Q: The target is a bacterial peptidase A2 domain-containing protein, possibly just one domain of it.

Target sequence: MSIEFPLRQKRTPFGLVSDPKIPVTIRLLRGDRRYYFLLDTGADFSLAPRRLAHQVGLDWEQLRASQVIGVEQRGVNARVGRLPIRVGPLDFTVRCFFVDALRTPFILGRADFLDHLILHIDPSARRIILDDIP

Starting nanobody sequence: QVQLQESGGGLVQAGGSLRLSCAASGNISSIIYRGWYRQAPGKERELVAGIFFFGTTKYADSVKGRFTISRDNAKNTVYLQMNSLKPEDTAVYYCAVATYLSAGGPNEPDYWGQGTQVTVSS

The two are predicted to dock like this:
């Protein structure tokens, strides 16, 4: 199965670069909401801000404590849990680090997601394709 | 902590039907996945049917079109309707759930019921 998204650009102080974000539906206590997650082949696991854990109704104190992967983030508090998500018509559950730090990005990593599909990033066609989804 | 209580197993003739039920209690708000698994003597335990958080279902190929998983969230119960039963469906059937609190692999069950025997005679 294949799902397609537009590949947009973002402006940086150093020019335009591609911005491989996709819309992800998450069920909050107040209802379903779409979030744009960066597809990151360099991330072992998915990441989201601590506030998302609160919004989905997770008890922060009962989640397992861990550190965020990466040397520059040594000592940043994070907790790991399973996050159900919907991408297009498909459901996934991903291990996700909820990070207690200012300006934490929304990231979909390899575990439970990118490891199970073929990712095409095509800047010339301005497309993101998630292919060979089981 | 989640506790699971299965019911509905038994002996049935080939071509018959059974409906399994699994009621959950305890920390039920933590449940993100419910599944039915089975294990026949001398075989590895296998997924039969699962229902994901958003309601999507998955079935083993051997049971597609014959078995239906469903849930009643108000009763915290998951069901397996088994139709057109065959002798090869004979196994112990287990209810299992996964919660968001586990750091294990996604949808790997964290809690298991004790199992209920299903025996299909020819």
């Amino acid at each position: 199965m294949s799902i397609e998204f537009p590949l947009r650009q973002k402006r940086t102080p150093f020019g335009l670069v591609s911005d491989p974000k996709i819309p992800v539906t998450i069920r909050l206590l107040r209802g379903d909401r779409r979030y744009y997650f960066l597809l990151d082949t360099g991330a072992d696991f998915s990441l989201a801000p601590r506030r998302l854990a609160h919004q989905v109704g997770l008890d922060w104190e009962q989640l397992r404590a861990s550190q965020v992967i990466g040397v520059e983030q040594r000592g940043v508090n994070a907790r790991v849990g399973r996050l159900p998500i919907r991408v297009g018509p498909l459901d996934f559950t991903v291990r996700c680090f909820f990070v207690d730090a200012l300006r934490t990005p929304f990231i979909l990593g390899r575990a439970d997601f990118l490891d199970h599909l073929i990712l095409h990033i095509d800047p010339s066609a301005r497309r993101i394709i998630l292919d060979d989804i089981p | 902590q989640v506790q699971l209580q299965e019911s509905g197993g038994g002996l049935v003739q080939a071509g018959g039907s059974l409906r399994l039920s699994c009621a959950a209690s305890g920390n039920i708000s933590s449940i993100i996945y419910r599944g039915w698994y089975r294990q026949a003597p001398g075989k590895e335990r296998e997924l039969v049917a699962g229902i994901f958080f958003f309601g999507t279902t998955k079935y083993a190929d051997s049971v597609k079109g014959r078995f239906t998983i469903s849930r009643d969230n108000a009763k915290n119960t998951v069901y397996l309707q088994m139709n057109s039963l065959k002798p090869e469906d004979t196994a112990v059937y287990y209810c299992a759930v996964a919660t968001y609190l586990s750091a294990g692999g996604p949808n790997e069950p964290d809690y298991w019921g004790q199992g209920t025997q299903v025996t299909v005679s020819s």

A: All structures and binding effects described here are predicted by computation rather than measured in a laboratory.

Q: With each chain numbered sequentially, what does T99→K in the binder's CDR3 do?

A: Predicted binding is greatly reduced. T99 hydrogen-bonds through its backbone to target R82, whereas the lysine candidate cannot be placed reliably on the target. A long, positive side chain may be unwelcome so near an arginine.

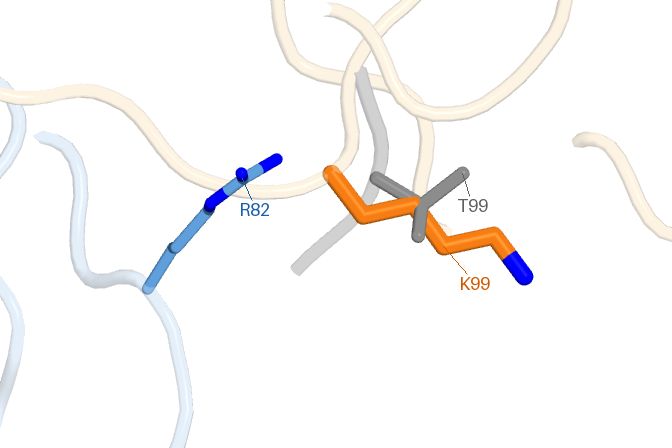
T99→K overlaid on the earlier pose near target R82, with the old side chain gray, the new one orange and target residues blue. These views use one predicted model apiece and draw its polar contacts as dashes; a bond that most other predictions lack is treated as absent in the text.

Q: How does P106→V + N107→T, further along CDR3, fare?

A: It ranks far lower than the start. Binder P106 rests against target T93 and D112, while N107 only grazes T93. The candidate has no dependable pose. Losing proline's rigidity could loosen the loop, though the two mutations cannot be separated.

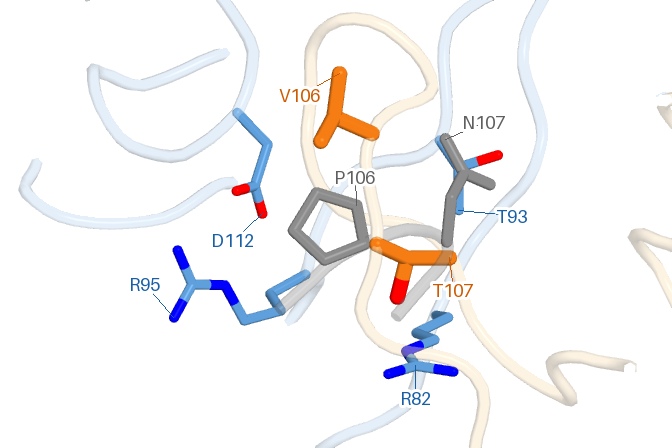
P106→V + N107→T overlaid on the earlier pose, with target R82, T93, R95 and D112.

Q: What about Y100→D + N107→V?

A: Predicted affinity decreases sharply. Binder Y100 lies against target L58 and pairs backbone to backbone with R82, while N107 is peripheral. The new binding geometry is uncertain, but a charged aspartate is plausibly a poor neighbor for leucine.

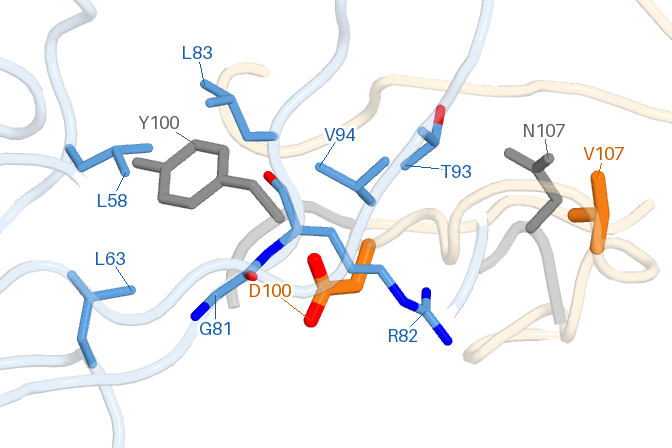
Y100→D + N107→V overlaid on the earlier pose, near target L58, L63, R82 and T93.

Q: And T56→S + G105→P, in CDR2 and CDR3?

A: Predicted binding is greatly improved, and both mutations carry forward in the best design so far. Binder T56 hydrogen-bonds to target R86 and D91. Serine gives up R86, keeps the bonding and packing with D91, and adds a bond to it from its own backbone. Binder P105 retains glycine's backbone bond to target R82, while binder A103 loses contact with target R64.

The smaller serine may settle more closely against D91, and proline may hold CDR3 in its bound shape, but neither can be credited alone.

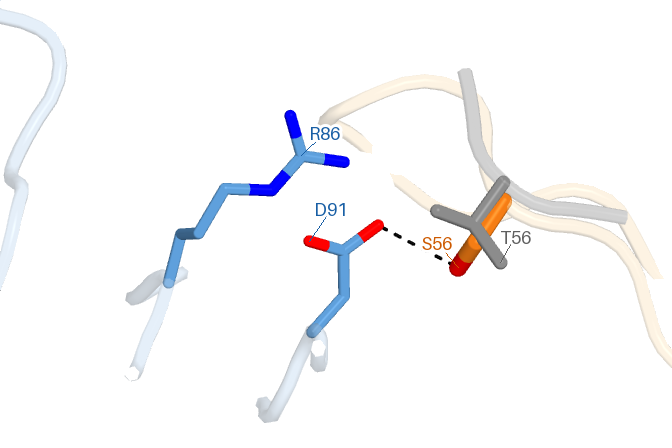
T56→S beside target R86 and D91.

Q: On that background, what comes of F54→W + Y100→V?

A: The pair is predicted to be very harmful. Binder F54, in CDR2, nestles among target T25, I26, R27, P84, I85, R86 and D91. In the best design so far, Y100 also reaches target L63 and hydrogen-bonds to the backbone of D59. No convincing arrangement emerges for the candidate. Tryptophan may be too bulky for its site, or valine too short to replace tyrosine.

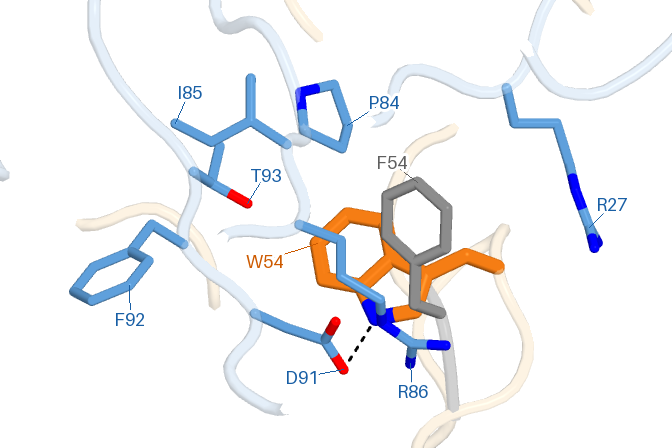
F54→W among target R27, P84, I85, R86 and D91.

Q: How does I32→L + D110→Y, in CDR1 and CDR3, compare?

A: It ranks far lower. Binder I32 sits against target R82 and P84, and binder D110 forms a salt bridge with R82. Tyrosine cannot supply that negative charge, but with the candidate's placement unresolved, its share of the loss is unclear.

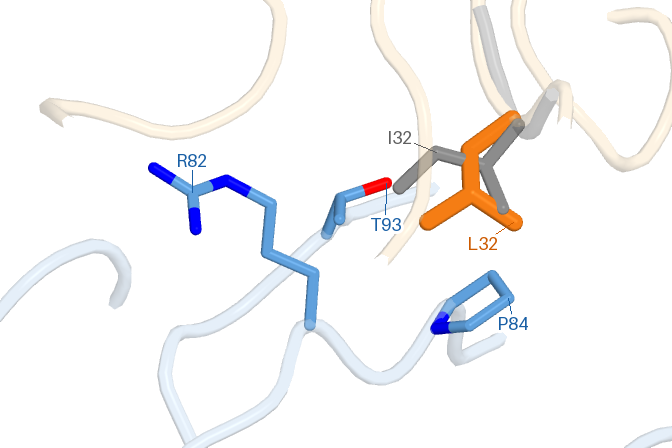
I32→L beside target R82, P84 and T93.

Q: What does I32→L do alone?

A: It is predicted to impair binding severely. The contacts with target R82 and P84 again give way to an uncertain pose. Leucine matches isoleucine in size but branches further from the backbone, so shape appears to matter here. This mutation could account for the previous result by itself.

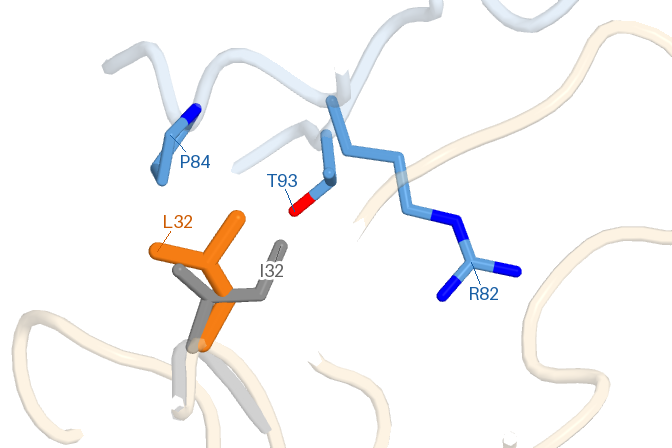
I32→L overlaid on the earlier pose, with target R82, P84 and T93.

Q: What happens with F54→I + E108→R?

A: Predicted affinity decreases steeply. Binder F54 loses the ring that fills the site around target P84, and E108, whose backbone bonds to target R82, reverses its charge. The new contacts cannot be trusted, leaving poorer packing and charge repulsion both as possible causes.

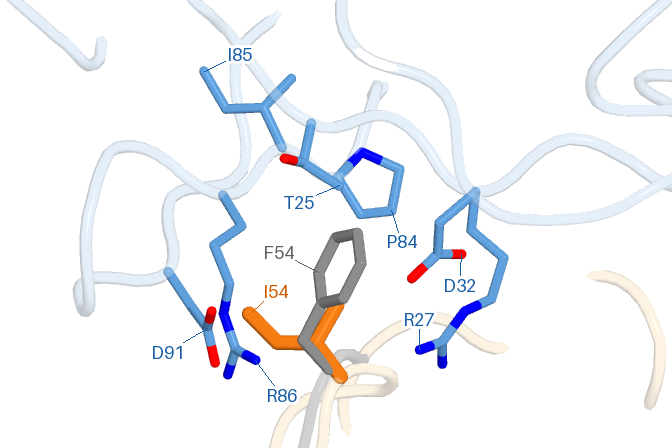
F54→I overlaid on the earlier pose, among target T25, R27, P84, I85, R86 and D91.

Q: And Y100→I + G104→W, both in CDR3?

A: Predicted binding is strongly reduced. Isoleucine keeps the contact with target L58 and the backbone pairing with R82, and leans on that arginine too, but loses L63 and D59. Binder G104 has a backbone bond to R82, whereas tryptophan merely brushes target R82 and R95. Binder S102 also loses its hydrogen bond to R82, suggesting that the loop no longer closes snugly around the arginine.

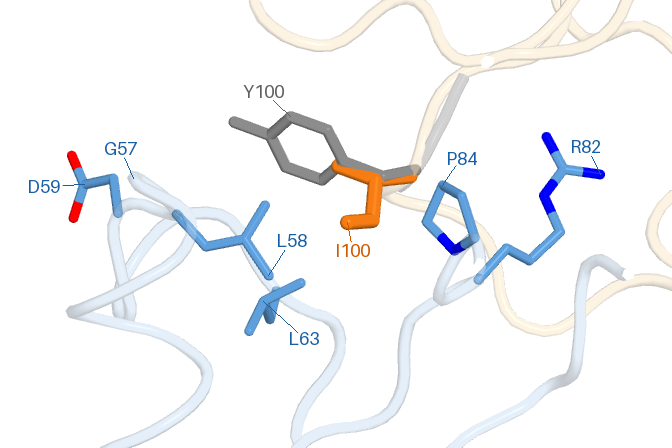
Y100→I with target L58, D59, L63, R82 and P84.

Q: Where does P106→Y + D110→I stand?

A: This candidate ranks far lower. It removes the proline lying against target T93 and D112 along with the charge paired with target R82, and no reliable binding mode takes their place. Either loss could be responsible.

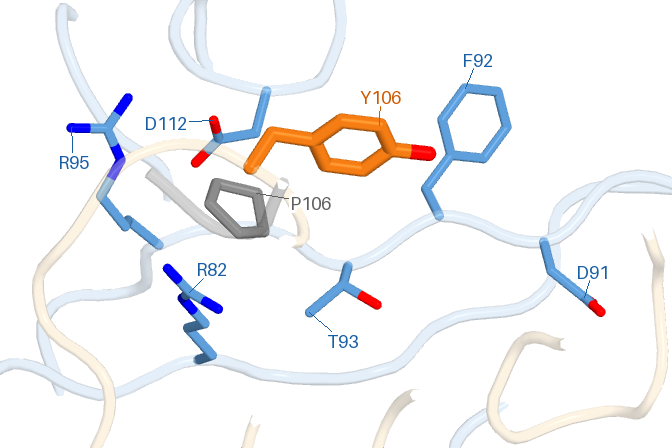
P106→Y near target R82, T93, R95 and D112.

Q: What is the effect of A103→W?

A: It is predicted to be very harmful. In the best design so far, this small CDR3 alanine touches target V80. The tryptophan candidate has no well-defined position on the target, perhaps because the large ring does not fit the loop's bound shape.

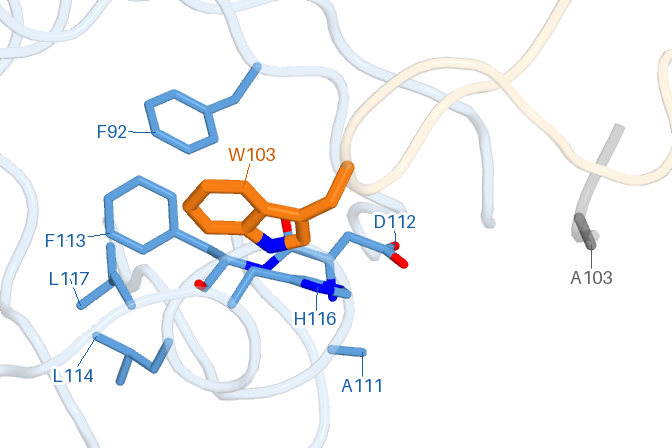
A103→W overlaid on the earlier pose, with target F92, D112, F113 and H116.

Q: Returning to position 99, what about T99→A?

A: Predicted binding is reduced, though less than with lysine. The backbone bond to target R82 survives, but binder Y100 trades its contacts with target D59 and L63 for P84. Binder F54 gains a backbone bond to target R86, apparently without making up the difference. Threonine's side chain may help position the neighboring loop residues.

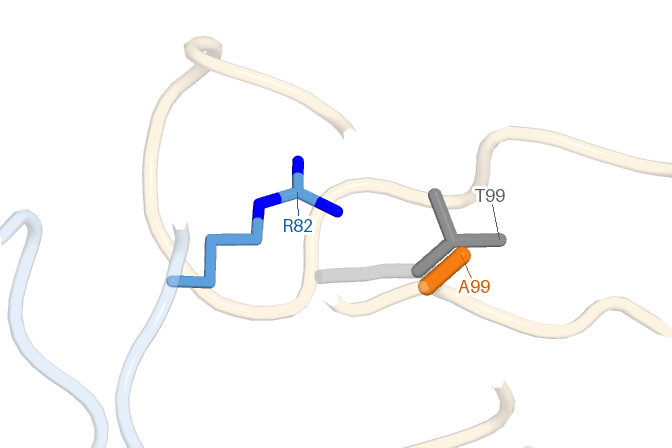
T99→A beside target R82.

Q: How does F52→M in CDR2 fare?

A: Predicted affinity increases, making this the best design so far. Binder F52 has no consistent contact with the target, whereas methionine packs against target D91 and F92. Its flexible chain probably reaches a surface that the rigid ring cannot. Nearby, binder F54 gains a backbone bond to target R86 and loses touch with T25.

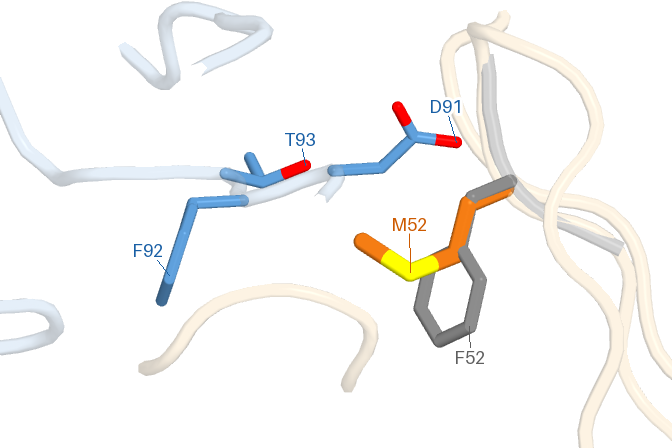
F52→M with target D91, F92 and T93.

Q: With M52 in place, what does F53→L + Y100→Q do?

A: Predicted binding is essentially unchanged, and neither mutation is kept. Leucine preserves the packing of binder F53 against target R27 and P84, adding a backbone bond to R27. Glutamine loses target L63 and D59 but keeps L58 and the backbone pairing with R82. It also touches P84 and bonds through its side chain to the R82 backbone.

Elsewhere, binder F54 regains target T25 and binder L101 reaches target L63, while binder R71 comes near the like-charged target R27. The gains and losses may cancel.

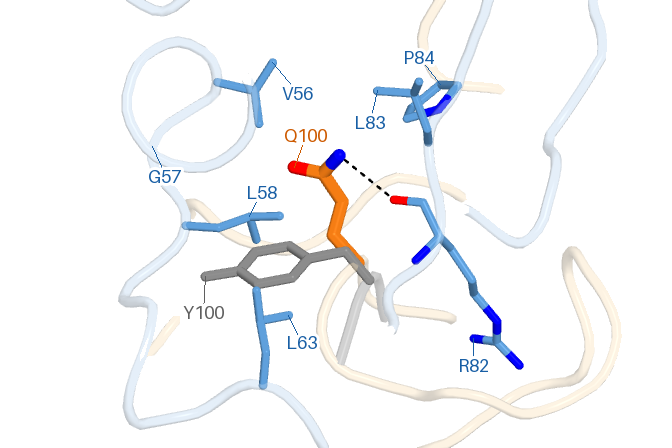
Y100→Q among target L58, L63, R82 and P84.

Q: And L101→Y + P105→E in CDR3?

A: The pair is predicted to be harmless but brings no clear gain, so it is not carried forward. Binder L101 touches only target Q62, whereas tyrosine also covers L58, D59 and L63 and bonds to the D59 backbone. Binder Y100, however, gives up D59 and L63 and picks up target P84, so one tyrosine seems largely to take over from the other. Glutamate keeps the backbone bond to target R82, which evidently does not require proline.

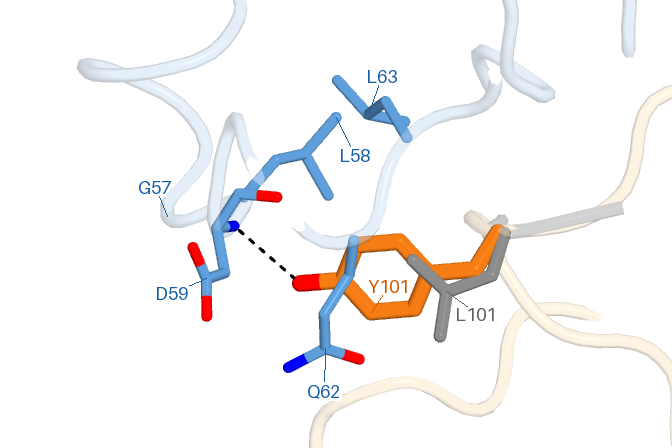
L101→Y with target L58, D59, Q62 and L63.

Q: Which design ranks highest overall?

A: The one carrying F52→M + T56→S + G105→P. It ranks far higher than the start, and its interface is predicted with confidence.

Final sequence: QVQLQESGGGLVQAGGSLRLSCAASGNISSIIYRGWYRQAPGKERELVAGIMFFGSTKYADSVKGRFTISRDNAKNTVYLQMNSLKPEDTAVYYCAVATYLSAGPPNEPDYWGQGTQVTVSS

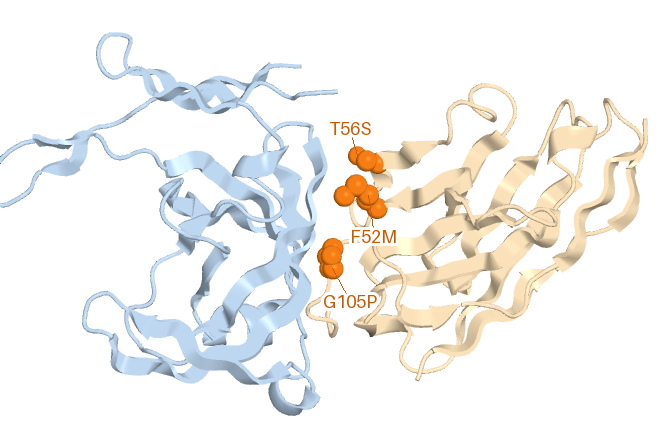
The whole final complex, with the target pale blue, the binder pale orange and the side chains of F52→M + T56→S + G105→P as orange spheres.

Q: What does this target want from a binder?

A: The predictions favor a CDR3 that surrounds target R82, using backbone hydrogen bonds from binder positions 99, 100, 104, 105 and 108 and a negative charge at 110, with isoleucine at 32 alongside. Threonine is preferred at 99. The best design keeps small residues at 103 and 104 and proline at 106. It covers target L58 and L63 with Y100, although glutamine there is tolerated together with leucine at 53.

In CDR2, they favor flexible methionine at 52 against target D91 and F92, a hydrophobic side chain at 53, and phenylalanine at 54 between target R27 and R86. Serine at 56 and proline at 105 are predicted to be helpful as a pair.

They argue most directly against leucine at 32, lysine or alanine at 99 and tryptophan at 103. Replacing binder F54, G104, P106, E108 or D110, or putting aspartate, valine or isoleucine at 100, also looks risky, though that evidence comes only from paired mutations.